# Minibinder design against NimR

NimR is a bacterial transcriptional regulator of the helix-turn-helix family. The binding site lay mainly in its C-terminal portion, on a surface of helices and connecting loops.

Target sequence: MARLAPTDAFNPDTMAQPVTGIASRLVRHDSGLHRHERGQLLFAHAGSIRLAMPGLISVLPPIRVAWIPPGAEHRVRIHGEVEYRSIYLDPARVSPPAAGPAILSMTPLLREVFERISLEPFDTDWSQGAPRNLLAVCMDELRAAKREPMLLPVPTDRRLAALDLEELPPELEALSRRAGASARTITRIFQRETGMSYQAWRQLWRLLHAVDLLACGRSVTSVAFDLGFASDSAFIAYFRQMTGETPGRYVHSER

Starting binder, 65 residues: MTEEEIREKLYEFFQKHKEDDGFFSNLYEYSKKLLKEAGWTDEEEMDEFFHQATHGYLRRHVGLE

Predicted starting complex, target first:
Amino acid sequence: MARLAPTDAFNPDTMAQPVTGIASRLVRHDSGLHRHERGQLLFAHAGSIRLAMPGLISVLPPIRVAWIPPGAEHRVRIHGEVEYRSIYLDPARVSPPAAGPAILSMTPLLREVFERISLEPFDTDWSQGAPRNLLAVCMDELRAAKREPMLLPVPTDRRLAALDLEELPPELEALSRRAGASARTITRIFQRETGMSYQAWRQLWRLLHAVDLLACGRSVTSVAFDLGFASDSAFIAYFRQMTGETPGRYVHSER
Amino acid sequence: MTEEEIREKLYEFFQKHKEDDGFFSNLYEYSKKLLKEAGWTDEEEMDEFFHQATHGYLRRHVGLE
């Protein structure tokens, strides 16, 4: 079936059918930077996936799916345990659901459809019968899906090369010293390349990583500390402001 | 101090400090301080006030609106 061991070789561009799904249980995984001709729908049935593309990062809890356009360079990192799923679409035979990278809301219907497609045999005939109908529902739901602003633009200016996206971004003054550039210059770079002030950008970074850490089973106290909040209460208030839910409810609804 | 005056002070604090490190935690604590000075005692009511008063401009600040 489409279920792969973590060490199995897989090349989506060698597949004969217009749609190919895969499933794997991954622990502490790094795909490295790569690309393929097929567009990719990337999601987790359980756990959280970190996605990087040139100039962009995102985090995917199970209620989100990423669209990776044909030919787009990307890197997938998993720091915990994930029930990894992907669906690869041949752009010559299946119209892409979007031109550029996108993060989409996972409705209950789309989640079940994605799960089923990702587990179909590699030789499934998508041109007729139940598989044809399943694909049609999938594509309709994808085109109607709500776009989420969960793509964090990443500046590419060489003076910011020392910015480590795996750690809480430093205070502006500390970043200024590390980069060898004035605080004003850094603010200008962030505004130009991301459309955001550094502090607004830092807050979005904290939100994405809060979502990731909570999805990986970290405690509220641990997450609040790692993200530099003065208290659990401040973090809970922050998370509710940004997502509309408390961390406790968010984790429960993700299961 | 009236609820409207507290809302105005929170917005002024946001505008002045939104580019400072620790800004969100400081805004949250400032809200609790003002509400306690105005006689509020229920933590859930204070958190609800903070949410209603600030979520619109906080979400716009980070591009979620």
């Amino acid at each position: 079936m489409a279920r792969l061991a973590p060490t199995d070789a897989f090349n989506p561009d060698t597949m004969a059918q217009p749609v190919t799904g895969i499933a794997s249980r991954l622990v502490r995984h790094d795909s490295g930077l790569h690309r393929h001709e097929r567009g990719q729908l990337l999601f987790a049935h359980a756990g959280s996936i970190r996605l990087a593309m040139p100039g962009l990062i995102s985090v995917l809890p199970p209620i989100r799916v990423a669209w990776i356009p044909p030919g787009a360079e990307h890197r997938v990192r998993i720091h915990g345990e994930v029930e990894y799923r992907s669906i690869y679409l041949d752009p010559a035979r299946v119209s892409p659901p979007a031109a550029g990278p996108a993060i989409l809301s996972m409705t209950p219907l789309l989640r079940e459809v994605f799960e089923r497609i990702s587990l179909e045999p590699f030789d499934t005939d998508w041109s007729q019968g139940a598989p044809r109908n399943l694909l049609a529902v999938c594509m309709d739901e994808l085109r109607a899906a709500k776009r989420e602003p969960m793509l964090l633009p990443v500046p590419t200016d060489r003076r910011l090369a020392a910015l480590d996206l795996e750690e809480l971004p430093p205070e502006l003054e500390a970043l200024s010293r590390r980069a060898g550039a004035s605080a004003r210059t850094i603010t200008r770079i962030f505004q130009r390349e991301t459309g955001m002030s550094y502090q607004a950008w830092r807050q979005l970074w904290r939100l994405l990583h809060a979502v990731d850490l909570l999805a990986c089973g970290r405690s509220v106290t641990s997450v609040a500390f790692d993200l530099g909040f003065a208290s659990d209460s401040a973090f809970i208030a922050y998370f509710r402001q940004m997502t509309g839910e408390t961390p406790g409810r968010y984790v429960h609804s993700e299961r | 101090m009236t609820e409207e005056e507290i809302r105005e002070k929170l917005y002024e604090f946001f505008q002045k400090h939104k580019e400072d490190d620790g800004f969100f935690s400081n805004l949250y604590e400032y809200s609790k301080k003002l509400l306690k000075e105005a006689g509020w005692t229920d933590e859930e009511e204070m958190d609800e006030f903070f949410h209603q008063a600030t979520h619109g401009y906080l979400r716009r600040h980070v591009g979620l609106e």

The site centred on two stretches of NimR, Met196 to Leu207 and Gly228 to Gly244, with Pro149, Met150 and Glu171 to Glu173 also nearby. The binder faced it with helices 2 and 3 and neighbouring loops. Every structure and every verdict on binding here was computed, not measured. Each variant was built on the current lead and compared with it, beginning with the starting binder.

## 1. E19K and R59E

With E19K and R59E, the binder's predicted affinity fell. Its loop residue Glu19 had hydrogen-bonded to NimR Ser197, and Arg59 in helix 3 to the backbone of NimR Met242. The variant had no reliable pose. Both charge reversals also exchanged hydrogen-bond donors and acceptors, so either could have been responsible.

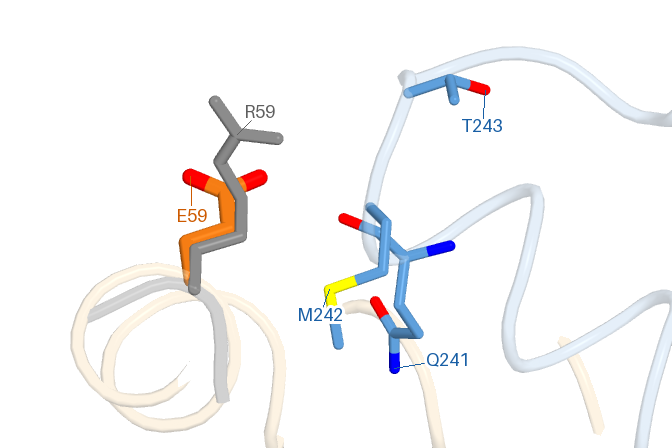
R59E overlaid on the lead's pose near NimR Gln241, Met242 and Thr243, with the old side chain gray, the new one orange and target residues blue. Each close-up shows one of several predicted models, with close polar atoms joined by dashes; a bond that most other predictions lack is treated as absent in the text.

## 2. E19D

The next mutation was E19D, and the predicted outcome was a decline in binding. The model could not place this variant with confidence. Aspartate kept the charge but was a methylene shorter, suggesting that glutamate's reach mattered for the bond to NimR Ser197.

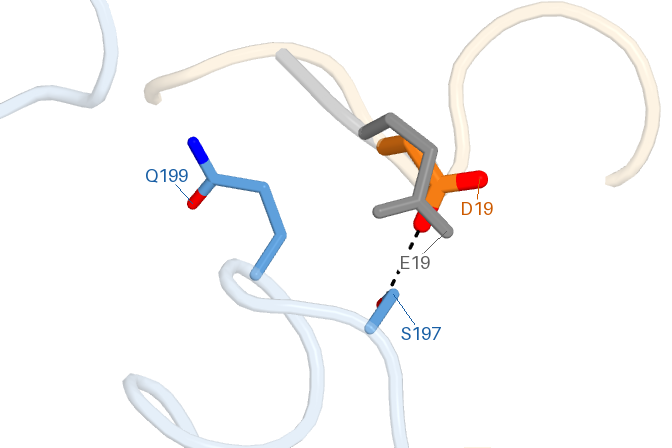
E19D beside NimR Ser197 and Gln199.

## 3. H51K

Against the current lead, H51K was predicted to bind worse. His51, in binder helix 3, had rested against NimR Arg240 and Gln241 and hydrogen-bonded to the latter. No dependable pose emerged with lysine, whose long, positively charged side chain may have been a poor neighbour for Arg240.

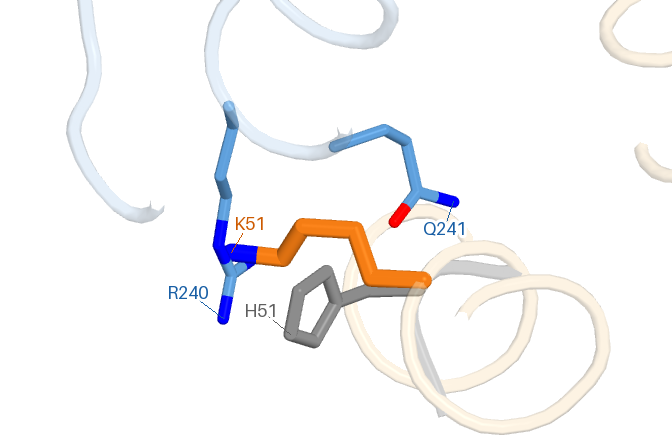
H51K overlaid on the lead's pose near NimR Arg240 and Gln241.

## 4. F24Y and H51V

When the binder carried F24Y and H51V, its predicted affinity rose. Phe24 in helix 2 had lain against NimR Ala237, Tyr238 and Gln241. Tyr24 traded the Ala237 contact for Phe229 and hydrogen-bonded to Gln241 and the Tyr238 backbone, a polar role that phenylalanine's ring could not play.

Val51 gave up histidine's bond to Gln241, but stayed against that residue and Arg240 while picking up Ala237. The binder's Asp21 also gained contact with NimR Leu172. The mutations looked complementary, though neither was tested alone. This variant became the current lead.

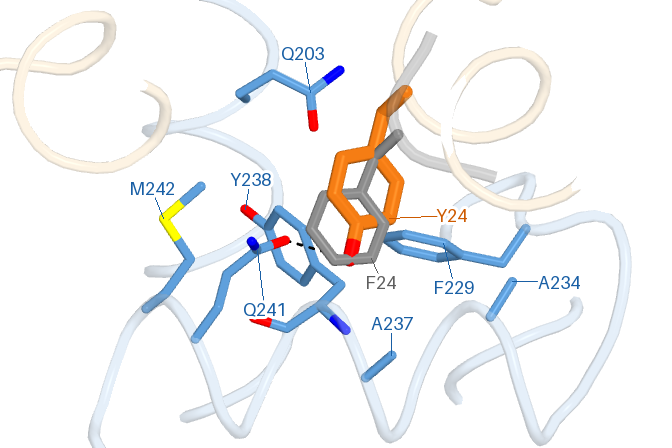
F24Y among NimR Phe229, Ala237, Tyr238 and Gln241.

## 5. D20P and L64F

D20P and L64F were introduced together, and the result was a steep decline in predicted binding. The binder's loop residue Asp20 had only grazed NimR Gln199, while Leu64, near the binder's C terminus, had nestled against Pro149 and Met242. The variant's placement was uncertain. Proline could have strained the loop, or phenylalanine could have crowded its neighbours.

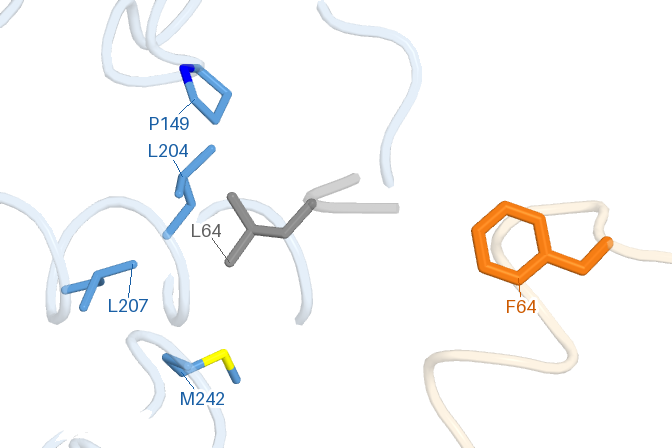
L64F overlaid on the lead's pose near NimR Pro149, Leu204, Leu207 and Met242.

## 6. L58H

The L58H variant was judged far worse than the current lead in predicted binding, and it had no trustworthy pose. Leu58 in binder helix 3 had only brushed NimR Gln241 and Met242, too lightly to explain such a loss. Leucine's shape and nonpolar character may have helped support the binder's own structure.

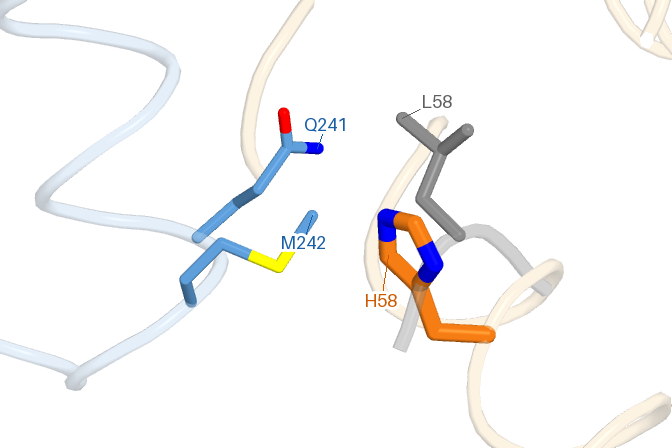
L58H overlaid on the lead's pose near NimR Gln241 and Met242.

## 7. F50A and L58A

With F50A and L58A in place, predicted affinity dropped sharply. Phe50 in binder helix 3 had sat against NimR Ala237, and Leu58 at the fringe of the interface. The model found no convincing arrangement for the variant. Trimming both to alanine removed considerable hydrophobic bulk, possibly loosening both fold and interface, but their separate effects were unknown.

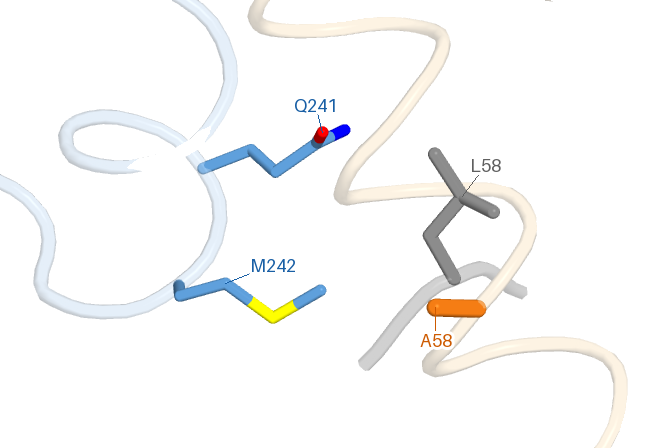
L58A overlaid on the lead's pose near NimR Gln241 and Met242.

## 8. V62T

The binder next received V62T, which brought a large decline in predicted binding. Val62, late in helix 3, had fitted against NimR Ala200, Gln203 and Met242. Threonine gave no reliable pose despite its nearly identical shape. Replacing a methyl with a hydroxyl probably put a polar group where the surface favoured hydrocarbon.

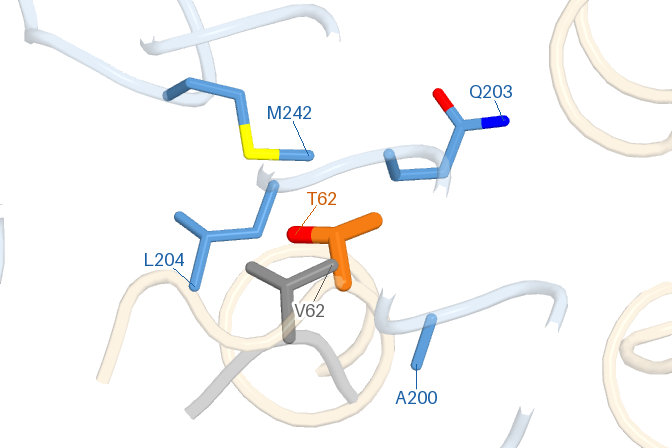
V62T overlaid on the lead's pose near NimR Ala200, Gln203, Leu204 and Met242.

## 9. H55R

Compared with the current lead, H55R was predicted to bind better. His55 in binder helix 3 had made only glancing contact with NimR Gln241. Arg55 lay against that residue and hydrogen-bonded to its backbone, plausibly because the longer side chain could bring a donor to the carbonyl.

Elsewhere, the binder's Arg59 gained packing against Met242, and its Asp21 came close to the like-charged NimR Glu173. H55R was carried forward into the current lead.

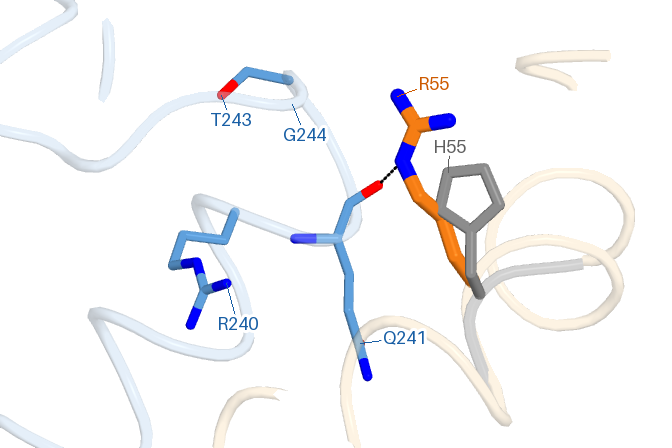
H55R beside NimR Arg240, Gln241, Thr243 and Gly244.

## 10. E19K and V62L

When E19K was paired with V62L, predicted affinity fell steeply, and the binder could not be placed with confidence. Lysine removed the carboxylate that had bonded to NimR Ser197. Leucine kept position 62 nonpolar, but may have been too large for valine's place against Ala200, Gln203 and Met242. The loss could not be assigned to either mutation.

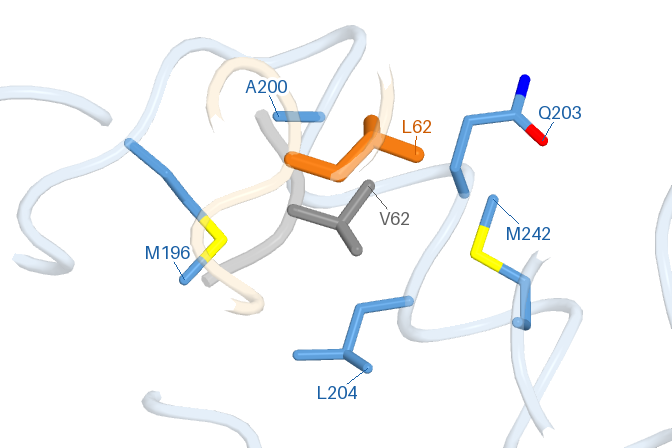
V62L among NimR Met196, Ala200, Gln203, Leu204 and Met242.

## 11. F23L

The mutation F23L was made in binder helix 2, and the outcome was a marked decline in predicted binding. Neither Phe23 nor Leu23 touched the target consistently, but their neighbours' contacts changed. The binder's Asp21 lost its packing on NimR Leu172 and its bond to the Glu173 backbone, also moving away from that residue's charge.

Meanwhile, the binder's Tyr24 gained contact with Gln203 and Met242, and Ser25 bonded to the Ala230 backbone, yet these gains did not compensate. The aromatic ring may have helped position the loop and the start of helix 2.

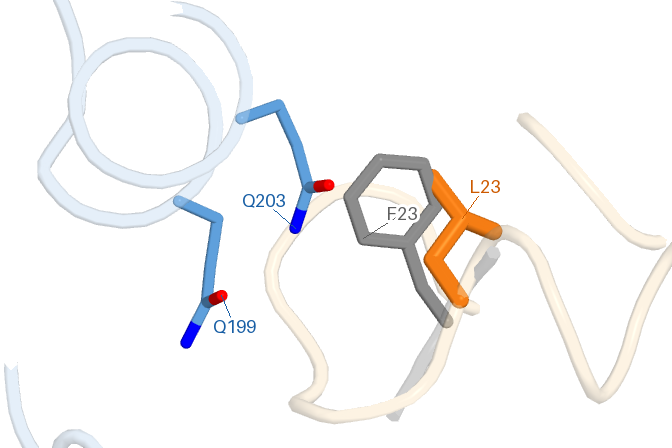
F23L near NimR Gln199 and Gln203.

## 12. D21S and L58I

The variant with D21S and L58I was rated far below the current lead in predicted binding, with no dependable pose. The binder's loop residue Asp21 had packed against NimR Glu171 and Leu172 and hydrogen-bonded to Gln199 and the backbones of Leu172 and Glu173.

Serine removed a negative charge near those glutamates, but may have been too short to sustain the network. Isoleucine, branched close to the backbone, could also have disturbed helix 3 where Leu58 now rested on Gln241.

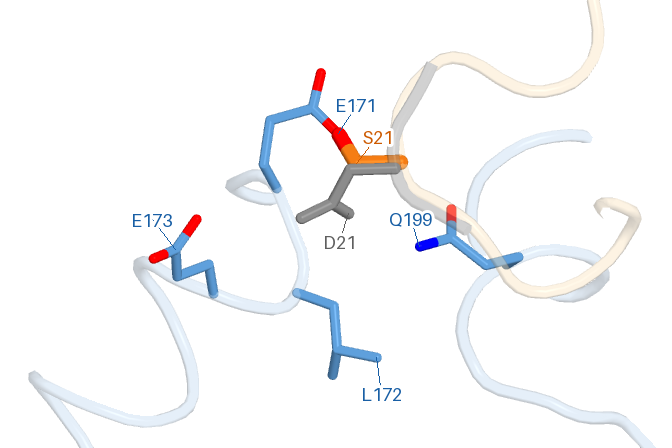
D21S overlaid on the lead's pose near NimR Glu171, Leu172, Glu173 and Gln199.

## 13. L58W and R59D

With L58W and R59D, the binder's predicted affinity was much lower and its position uncertain. Leu58 had lain against NimR Gln241, while Arg59 had both packed on Met242 and bonded to its backbone. Tryptophan added substantial bulk, and aspartate lacked arginine's reach and donor groups. Either could have disrupted this part of helix 3.

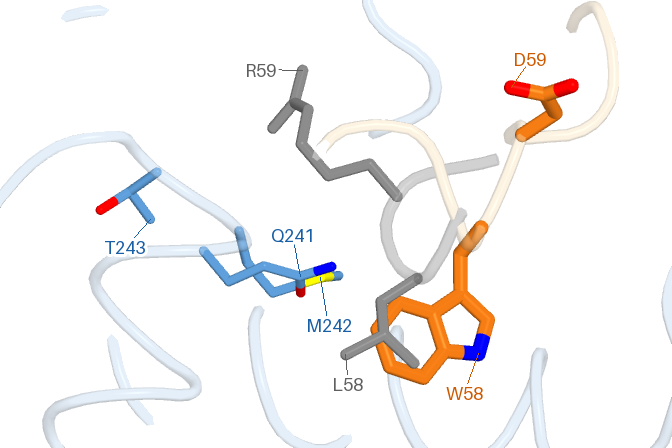
L58W and R59D beside NimR Gln241, Met242 and Thr243.

## 14. K18R and V62P

K18R and V62P were made together, and predicted binding declined severely. No credible pose remained. The binder's loop residue Lys18 had scarcely reached NimR Gln199, and arginine preserved its charge. Proline was the likelier cause, since it could distort helix 3 where Val62 met Ala200, Gln203 and Met242, although it was not tested alone.

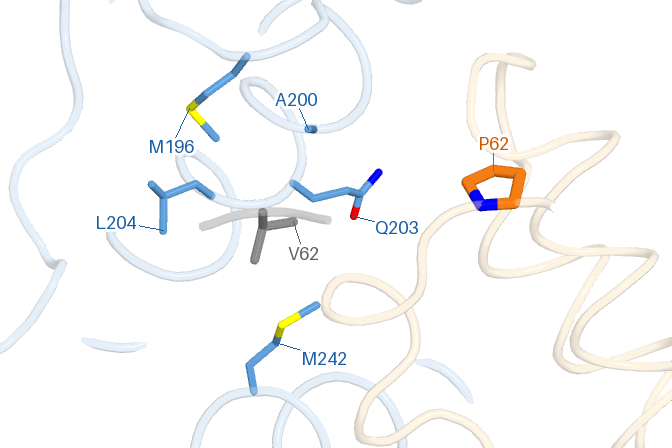
V62P overlaid on the lead's pose near NimR Ala200, Gln203 and Met242.

## 15. S25D

Set against the current lead, S25D was predicted to bind better. Ser25 in binder helix 2 had bonded to the NimR Ala230 backbone in the starting design, but had no persistent target contact in the current lead. Asp25 restored that bond and also packed against Ala230. Its longer, charged side chain was probably a better acceptor for a backbone amide in this loop.

The neighbouring Tyr24 also gained a bond to the NimR Ala234 backbone. This variant became the current lead.

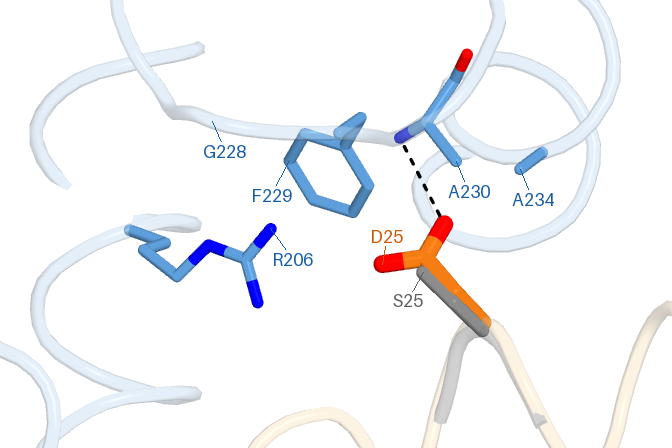
S25D near NimR Arg206, Gly228, Phe229, Ala230 and Ala234.

## 16. D20P

When the binder carried D20P as its only new mutation, predicted affinity fell sharply. Like aspartate, proline only skimmed NimR Gln199. The backbone of the binder's Glu19 gained a bond to Gln199, while Tyr24 lost its bond to the Ala234 backbone. Proline's restricted geometry may have reshaped the loop and shifted helix 2. This mutation could therefore have accounted for the loss in variant 5, leaving the effect of L64F unresolved.

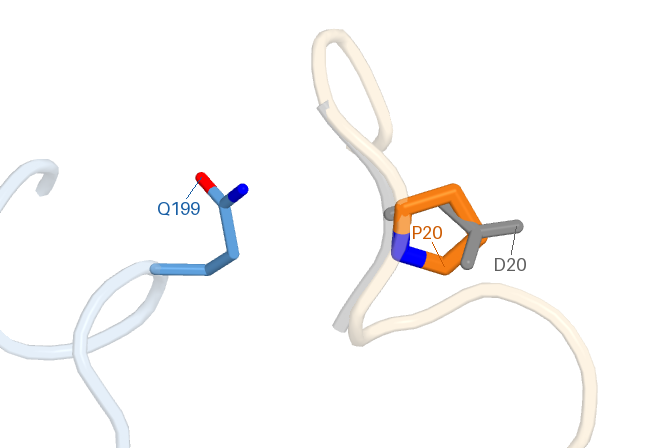
D20P beside NimR Gln199.

## 17. D20E

D20E was introduced, and predicted binding stayed about the same. Glu20 remained at the edge of the interface, in marginal contact with NimR Gln199. Together with the proline result, this suggested that backbone freedom mattered more here than side-chain length. The current lead kept Asp20.

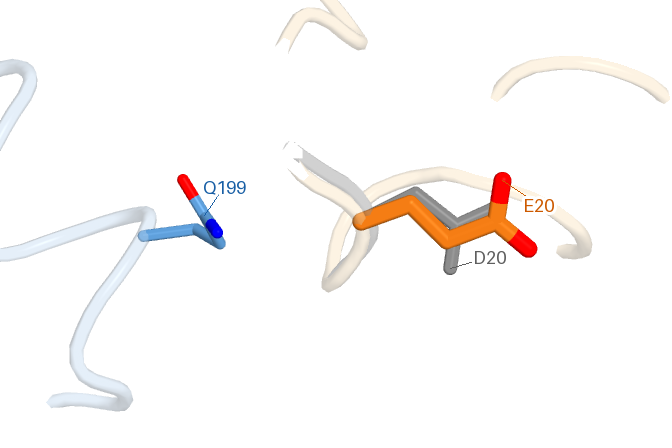
D20E beside NimR Gln199.

## The best design and what NimR favoured

The best design was variant 15, carrying F24Y, S25D, H51V and H55R. It was predicted to bind far better than the starting binder, and its interface was modelled with confidence.

Final sequence: MTEEEIREKLYEFFQKHKEDDGFYDNLYEYSKKLLKEAGWTDEEEMDEFFVQATRGYLRRHVGLE

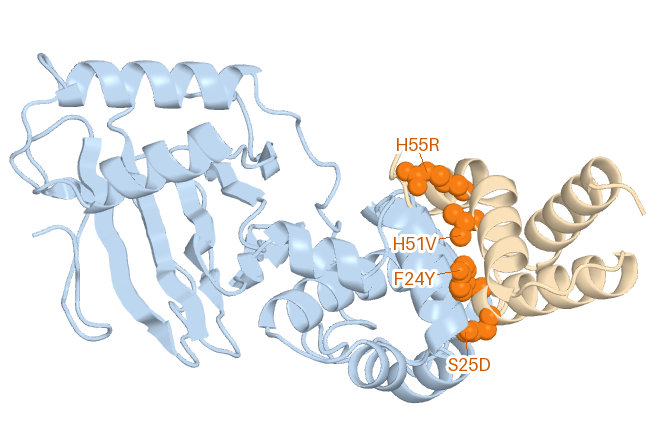
The final complex, with NimR pale blue, the binder pale orange and side chains that differ from the start as orange spheres.

The predictions favoured close packing around NimR Ala237 and Gln241, combined with hydrogen bonds to the target's backbone. In binder helix 2, this meant tyrosine at 24, bonding to Ala234, Tyr238 and Gln241, and aspartate at 25, reaching Ala230. Phenylalanine was preferred over leucine at 23, and it touched Gln199 and Gln203 in the final model.

In helix 3, the preferred design had compact, nonpolar valines at 51 and 62, the first supported only in combination with Tyr24. Long hydrogen-bond donors suited the Gln241 and Met242 backbone, supplied by Arg55 and Arg59. Phe50 and Leu58 were retained, and every variant altering Leu58 was predicted to bind far worse. The binder's Tyr28, Thr54, His61 and Glu48, which formed a salt bridge with NimR Arg240, also made contacts but were never varied.

In the loop before helix 2, the predictions favoured full-length glutamate at 19 for NimR Ser197 and tolerated either acidic residue at 20. Asp21 kept its hydrogen-bond network despite the target's nearby acids. The clearest changes to avoid, each predicted to weaken binding on its own, were aspartate at 19, proline at 20, leucine at 23, lysine at 51, histidine at 58 and threonine at 62.